# An antibody Fv on the helical face of a DUF433 protein

The surface this antibody covers, on a bacterial DUF433 domain-containing protein, consists mainly of two helical segments and the loop between them. It mixes exposed aromatic rings with lysines and acidic side chains.

Target sequence: MKVRKRTELGQYIVADPDICHGQLTFKGTRIMVKSVLYYVAKDKDWDWIAQEYDGSVKREAIAEAVALANDALLEKMGEQRRAA

Starting Fv: VH: DVQLQESGPSLVKPSQTLSLTCSVTGDSITKYFWSWIRKFPGNRLEYMGFVSYNGSTNYNPSLKSRISITRDTSKNQYYLDLNSVTTEDTATYYCANLQRSYWGQGTLVTVSA VL: DIVLTQSPATLSVTPGNSVSLSCRASQSILDRLHWYQQKSHESPRLLIKYASTLMSGIPSRFSGSGSGTDFTLSINSVETEDFGMYFCQQRLDDPYTFGGGTKLEIK

Modelled complex:
Amino acid sequence: MKVRKRTELGQYIVADPDICHGQLTFKGTRIMVKSVLYYVAKDKDWDWIAQEYDGSVKREAIAEAVALANDALLEKMGEQRRAA
Amino acid sequence: DVQLQESGPSLVKPSQTLSLTCSVTGDSITKYFWSWIRKFPGNRLEYMGFVSYNGSTNYNPSLKSRISITRDTSKNQYYLDLNSVTTEDTATYYCANLQRSYWGQGTLVTVSA
Amino acid sequence: DIVLTQSPATLSVTPGNSVSLSCRASQSILDRLHWYQQKSHESPRLLIKYASTLMSGIPSRFSGSGSGTDFTLSINSVETEDFGMYFCQQRLDDPYTFGGGTKLEIK
Repeated sequence: MKVRKRTELGQYIVADPDICHGQLTFKGTRIMVKSVLYYVAKDKDWDWIAQEYDGSVKREAIAEAVALANDALLEKMGEQRRAA
Repeated sequence: DVQLQESGPSLVKPSQTLSLTCSVTGDSITKYFWSWIRKFPGNRLEYMGFVSYNGSTNYNPSLKSRISITRDTSKNQYYLDLNSVTTEDTATYYCANLQRSYWGQGTLVTVSA
Repeated sequence: DIVLTQSPATLSVTPGNSVSLSCRASQSILDRLHWYQQKSHESPRLLIKYASTLMSGIPSRFSGSGSGTDFTLSINSVETEDFGMYFCQQRLDDPYTFGGGTKLEIK
């Protein structure tokens, strides 16, 4: 995803063209949302995930990432239905 | 400066319980995840388990129901109990915070009649 | 359990030469592979996390690469202080597992 300017997707998550090539990251960090979602999928304790990043990713930020992933899945399904 | 130090007996008889203490200074064990790892003769490392900030535990299934990891937050210590030991449990035992790479210096426990 | 297979078991090298150590996982662990060094009578020391991220204070002659199932630790111009055991580790799947180790020794 190429973004030309900083785009906030919520309270904790941003796409900033100057950070990780515009990938989704947690605000104030270089921690990519996808890296955290891998641990969520492995059923890691969310405080364990926070410790992996020295507390820079709070539980509320993880919850926002999961909610955004759900929203993206629902939007993708709507696009597929319309195309069919 | 977080420091971890193992303590306990260096010799345990077969069928007894191996009991070790990890003393933690410089931070509270009510934070993070606190593990036990052992190194066998021949340099094989084995993750044994952890106790977490809230007292929940995670154990290597290979140790089945022989292992117990507990803590005393008032002493800032956590413990390893390994029941029904055999000579195959002879190893150097480490306490560690794996995510922060804090390790104790290790203590050799020999299981021998 | 995810099995991590390290090779070779022993690697003899003359100081000044470069070496590569292999770690192979029994299933994909993405980039979730960590490398430790353990010298005689010392605790393990984390060298590299997440396949390629060099830890603070670790000499730049160490580097890591790989993803999925195949990972490599490289040491350019081995120094006498580098001799010892090297272990890979994963903490993605429970239980956490270590590789069997590679002994780096003077030739």

All structures and outcomes here are predictions from a structural model, plausible but untested by experiment. Numbering runs sequentially along each chain. Binder residues are labelled heavy or light, and all others belong to the target. Each step is compared with the parent, the best design up to that point.

## Step 1: heavy p.Phe33Ile and light p.Tyr50Trp

Heavy p.Phe33Ile with light p.Tyr50Trp, compared with the parent, produces roughly equivalent predicted binding. In CDR-H1, heavy Phe33 lies against Asp45, Asp47 and Trp48, whereas isoleucine meets only Gln51. In CDR-L2, tryptophan gives up light Tyr50's hydrogen bonds to Tyr39 and Glu52 and rests on Ile31 and Tyr53. New contacts may offset the lost ones, but neither substitution is kept.

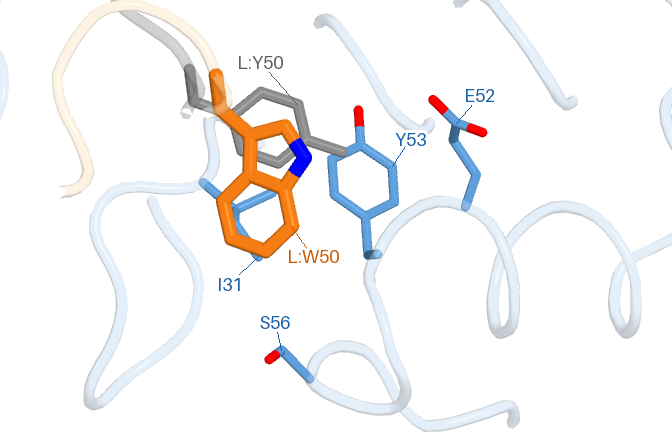
Light p.Tyr50Trp near Ile31, Glu52 and Tyr53, with the old binder laid onto the new pose, the old side chain gray, the new one orange and target residues blue. In every panel, a dashed line is a polar contact in that particular model; the description keeps to bonds found in a majority of the models.

## Step 2: heavy p.Gln99Phe

The binder is modified through heavy p.Gln99Phe, and its predicted affinity falls sharply. Heavy Gln99, in CDR-H3, fits against Trp48 and Gln51 while hydrogen-bonding to Glu52 and the Trp48 backbone. A phenyl ring can make neither bond, a likely reason why the variant cannot be placed reliably.

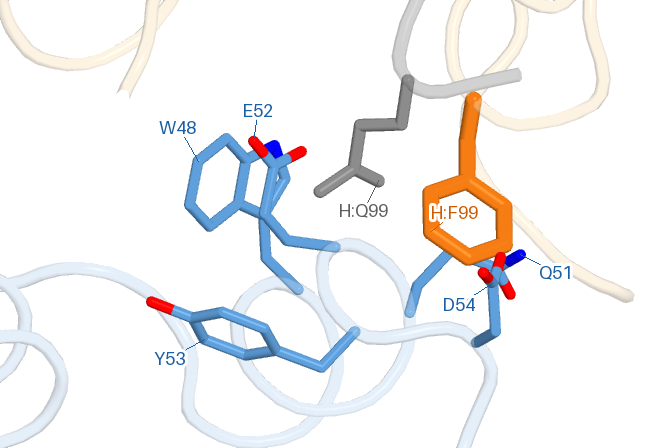
Heavy p.Gln99Phe beside Trp48, Gln51 and Glu52.

## Step 3: light p.Thr53Asn and p.Leu92Ala

Light p.Thr53Asn and p.Leu92Ala versus the parent: stronger predicted binding. Light position 53, in CDR-L2, makes no lasting contact in either form. In CDR-L3, light Leu92 leans on Tyr39 and Lys42 and bonds to Lys44 through its backbone; the alanine backbone bonds to Tyr38 instead.

Light Arg91 gains a backbone hydrogen bond to Tyr39, light Tyr96 bonds to Lys44, and heavy Phe50 reaches Trp48. A smaller side chain may let the loop settle better, though the substitutions are not tested separately. Both pass into the new parent.

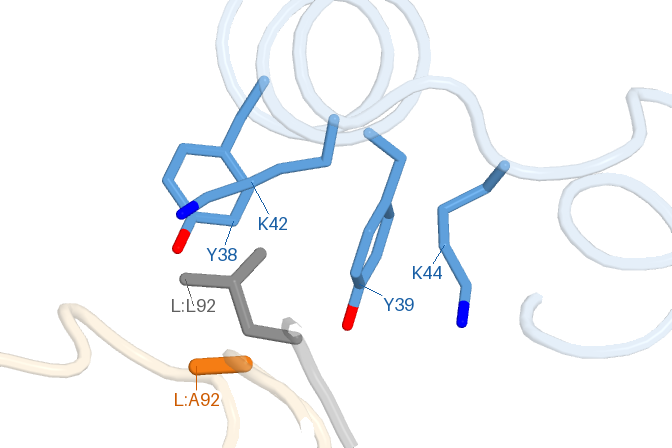
Light p.Leu92Ala among Tyr38, Tyr39, Lys42 and Lys44.

## Step 4: heavy p.Phe33Leu

With heavy p.Phe33Leu, the binder is predicted to hold the target far less firmly. The ring covering Asp45, Asp47 and Trp48 is gone, and no dependable binding mode emerges. A flat face may suit this patch better than a branched chain, although isoleucine is tolerated in step 1 alongside another substitution.

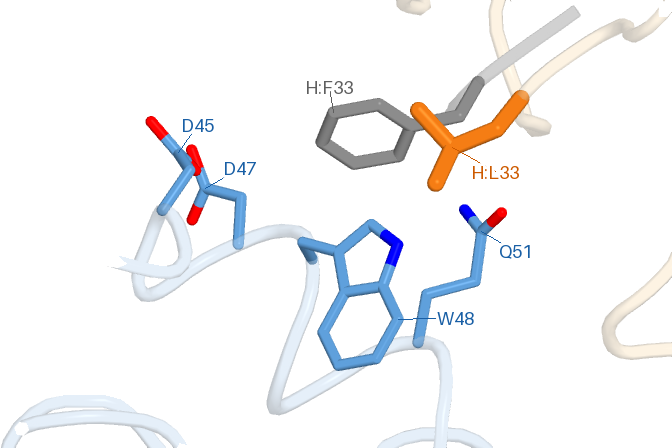
Heavy p.Phe33Leu near Asp45, Asp47 and Trp48.

## Step 5: heavy p.Phe33His and light p.Tyr96Leu

Heavy p.Phe33His with light p.Tyr96Leu produces looser predicted binding than the parent. The smaller histidine ring keeps Trp48 but loses both aspartates. In CDR-L3, leucine replaces neither light Tyr96's hydrogen bond to Lys44 nor its packing on Trp48. Both substitutions thin the interface, and either could contribute to the decline.

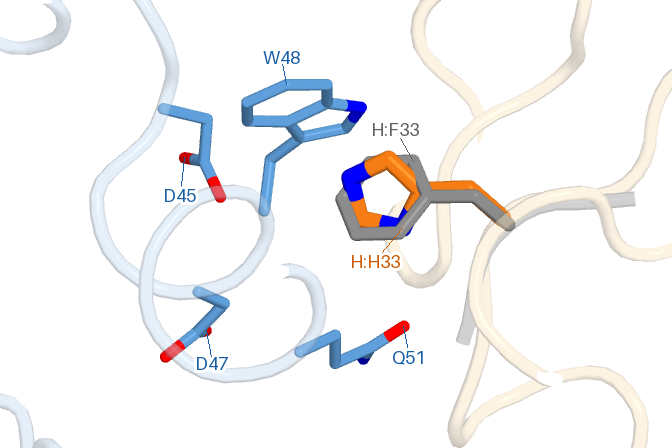
Heavy p.Phe33His with Asp45, Asp47 and Trp48.

## Step 6: light p.Asp93Tyr

Light p.Asp93Tyr modifies the binder, and its computed affinity drops steeply. Light Asp93, in CDR-L3, forms a salt bridge with Lys42. Tyrosine removes the charge and adds bulk, which together may explain why the model settles on no convincing complex.

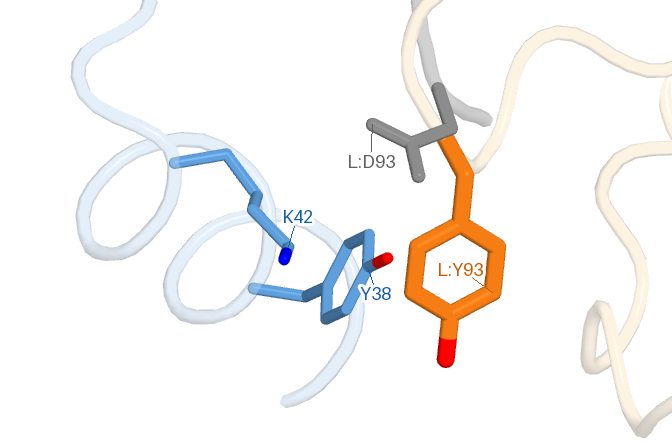
Light p.Asp93Tyr next to Tyr38 and Lys42.

## Step 7: heavy p.Phe33Tyr

Heavy p.Phe33Tyr versus the parent: weaker in the prediction. Tyrosine hydrogen-bonds to Asp45 and the Trp48 backbone, and its packing shifts from the aspartates toward Gln51. Meanwhile heavy Phe50 loses its packing on Trp48, heavy Tyr53 on Asp45, and heavy Gln99 on Glu52. The added bonds apparently fail to repay these losses, and phenylalanine stays.

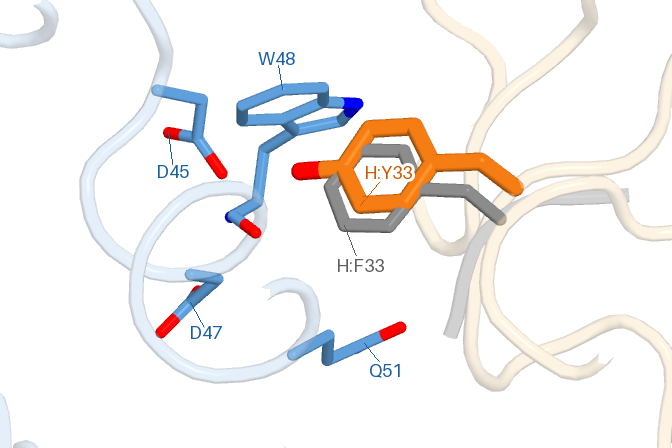
Heavy p.Phe33Tyr alongside Asp45, Asp47, Trp48 and Gln51.

## Step 8: light p.Lys49Tyr and p.Tyr96Leu

With light p.Lys49Tyr and p.Tyr96Leu, the modelled binder holds the target about as firmly as before. Framework residue light Lys49 only grazes Gln51, Glu52 and Asp54, and its replacement finds no stable partner. Light Leu96 again forfeits Lys44 and Trp48. The contacts do not explain why this costs so little, and the parent is retained.

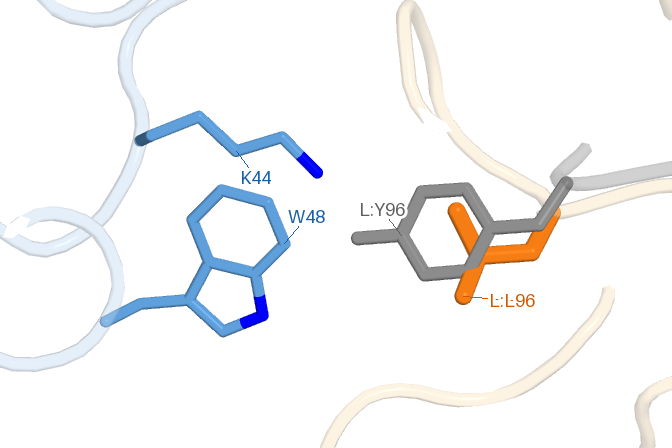
Light p.Tyr96Leu near Lys44 and Trp48.

## Step 9: light p.Asp93Ser

Light p.Asp93Ser, set against the parent, produces looser computed binding. Serine trades the salt bridge with Lys42 for a neutral hydrogen bond, and some heavy-chain packing slips despite new light-chain contacts. The penalty is milder than with tyrosine, suggesting that a small polar group partly serves where a carboxylate serves best.

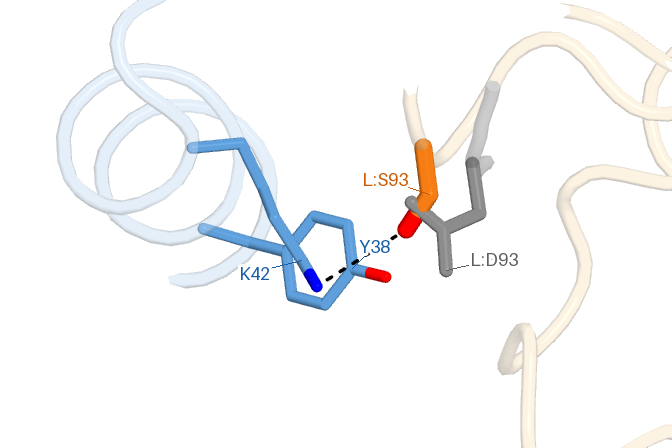
Light p.Asp93Ser beside Tyr38 and Lys42.

## Step 10: heavy p.Gln99Arg

The binder is altered through heavy p.Gln99Arg, and its expected affinity falls a long way. Arginine might seem a natural partner for Glu52, yet no trustworthy pose results. Together with step 2, this suggests that the space among Trp48, Gln51 and Glu52 suits a compact amide, able to donate and accept hydrogen bonds, better than a larger group.

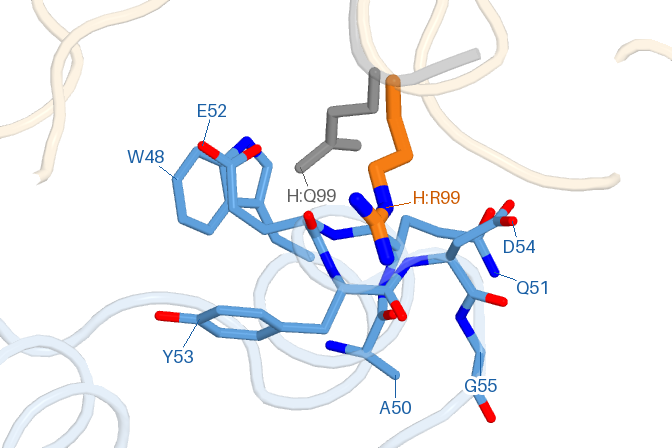
Heavy p.Gln99Arg near Trp48, Gln51 and Glu52, with the variant laid onto the earlier design's pose.

## Step 11: light p.Arg32Met

Light p.Arg32Met versus the parent: stronger modelled binding. In CDR-L1, light Arg32 bonds to the Ser35 backbone and lies across Tyr38 and Tyr39. Methionine loses that bond but packs against all three. Its flexible, uncharged chain probably suits the rings and avoids placing positive charge on a helix that carries lysines.

Light Leu30 also gains contact with Tyr38, and light Lys49 bonds to the Glu52 backbone, while heavy Phe33 leaves Asp45 and light Ala92 loses its bond to Tyr38. This design becomes the parent.

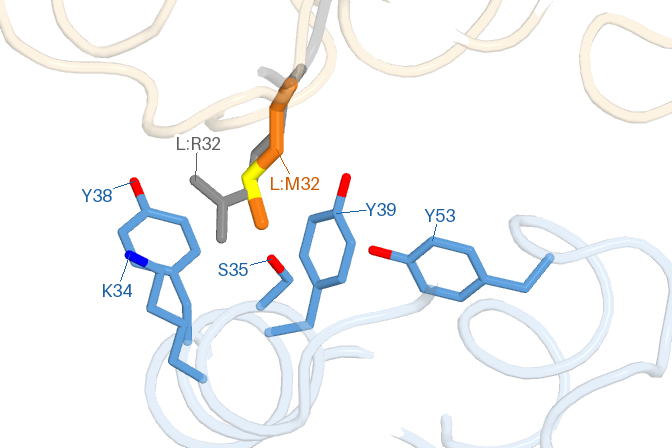
Light p.Arg32Met with Ser35, Tyr38 and Tyr39.

## Step 12: heavy p.Phe33Tyr and p.Asn54Ser

With heavy p.Phe33Tyr and p.Asn54Ser, the binder is expected to hold the target about as firmly as the parent does. Tyrosine bonds to Asp45 and the Trp48 backbone but no longer packs on Asp47, and heavy Tyr53 loses its own bond to Asp45. Heavy position 54, in CDR-H2, has no consistent partner before or after. The pair is not adopted.

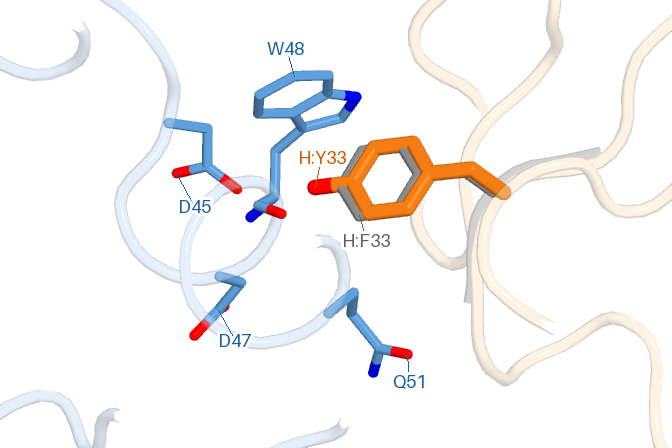
Heavy p.Phe33Tyr among Asp45, Asp47, Trp48 and Gln51.

## Step 13: heavy p.Phe33Tyr and p.Ser56Gly

Heavy p.Phe33Tyr with p.Ser56Gly produces predicted binding comparable to the parent's. Tyrosine makes the same hydrogen bonds and preserves phenylalanine's packing, while heavy position 56, in CDR-H2, remains unengaged. Heavy Tyr53 loses its bond to Asp45, and light Lys49 its bond to Glu52, which may cancel any benefit. The parent stands.

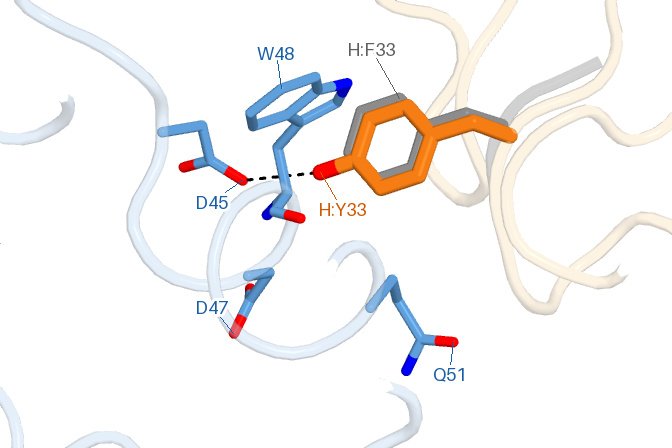
Heavy p.Phe33Tyr facing Asp45, Asp47, Trp48 and Gln51.

## Step 14: light p.Lys49Arg and p.Arg91Ile

The binder is changed through light p.Lys49Arg and p.Arg91Ile, and its predicted affinity falls. Light Arg49 keeps the bond to the Glu52 backbone but moves the lysine's salt bridge from Asp54 to Glu52. In CDR-L3, light Ile91 merely rests on Tyr39, losing the arginine's backbone bond there and its salt bridge with Glu52. Heavy Phe50 and light Tyr96 also release Trp48. The loss of a charge pair is a plausible cause, but neither substitution is isolated.

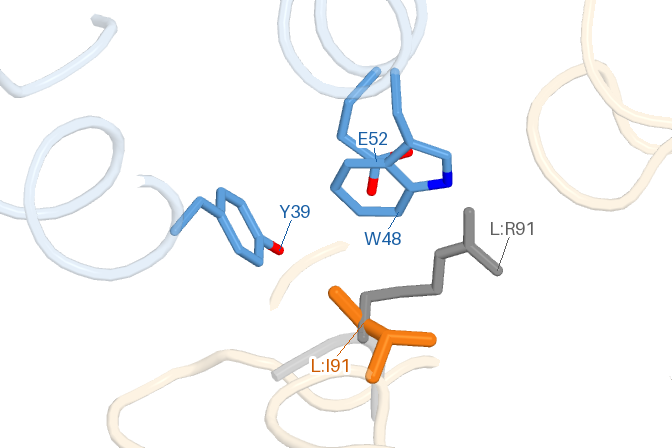
Light p.Arg91Ile near Tyr39, Trp48 and Glu52.

## Step 15: heavy p.Phe33Tyr

Heavy p.Phe33Tyr alone versus the parent: about equivalent in predicted affinity. The ring still covers Asp47, Trp48 and Gln51 and adds bonds to Asp45 and the Trp48 backbone, but heavy Tyr53 surrenders its bond to Asp45. The wider packing losses of step 7 are absent, so the hydroxyl's cost seems to depend on the surrounding design. Phenylalanine remains.

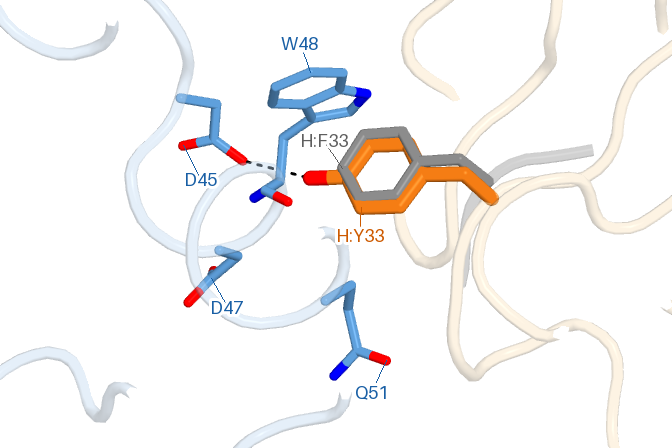
Heavy p.Phe33Tyr against Asp45, Asp47, Trp48 and Gln51.

## Step 16: light p.Asp94Leu

With light p.Asp94Leu, the binder's modelled hold on the target is far weaker. Light Asp94, in CDR-L3, forms a salt bridge with Lys44, whereas leucine only brushes it. A hydrocarbon offers nothing to the lysine's charged tip, which probably accounts for the loss.

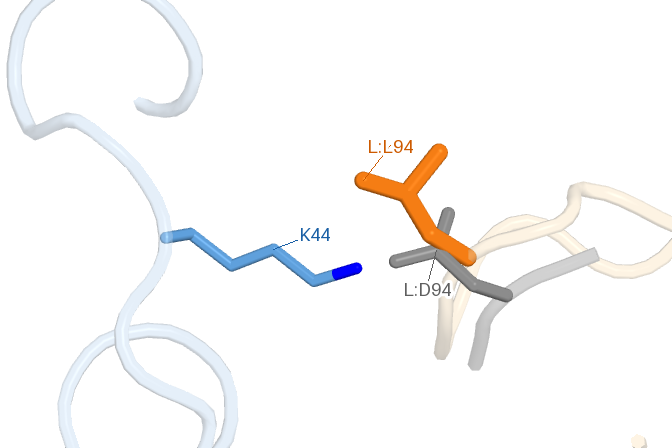
Light p.Asp94Leu beside Lys44.

## What the target asks of a binder

The best design is that of step 11, carrying light p.Arg32Met, p.Thr53Asn and p.Leu92Ala. It is predicted to bind far better than the starting Fv, with moderate confidence in the modelled interface.

Final Fv: VH: DVQLQESGPSLVKPSQTLSLTCSVTGDSITKYFWSWIRKFPGNRLEYMGFVSYNGSTNYNPSLKSRISITRDTSKNQYYLDLNSVTTEDTATYYCANLQRSYWGQGTLVTVSA VL: DIVLTQSPATLSVTPGNSVSLSCRASQSILDMLHWYQQKSHESPRLLIKYASNLMSGIPSRFSGSGSGTDFTLSINSVETEDFGMYFCQQRADDPYTFGGGTKLEIK

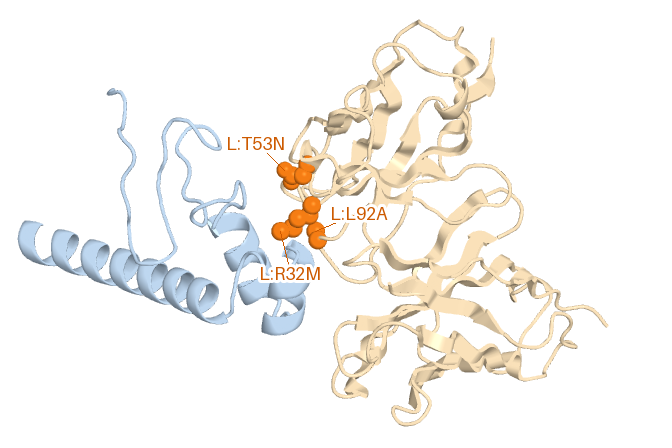
The whole final complex, with the target pale blue, the binder pale orange and side chains that differ from the start as orange spheres.

The predictions favor carboxylates at light 93 and 94, facing Lys42 and Lys44, and glutamine at heavy 99, among Trp48, Gln51 and Glu52. Over Trp48 they favor an aromatic ring at heavy 33, where tyrosine at best matches phenylalanine. Against Tyr38 and Tyr39 they prefer methionine to arginine at light 32. Less directly, they support a small residue at light 92 and the basic pair light Lys49 and Arg91, facing Asp54 and Glu52.

They count against removing either CDR-L3 carboxylate, enlarging heavy Gln99, or placing leucine at heavy 33. They also give no reason to add a hydrogen bond that displaces a neighbor's contacts.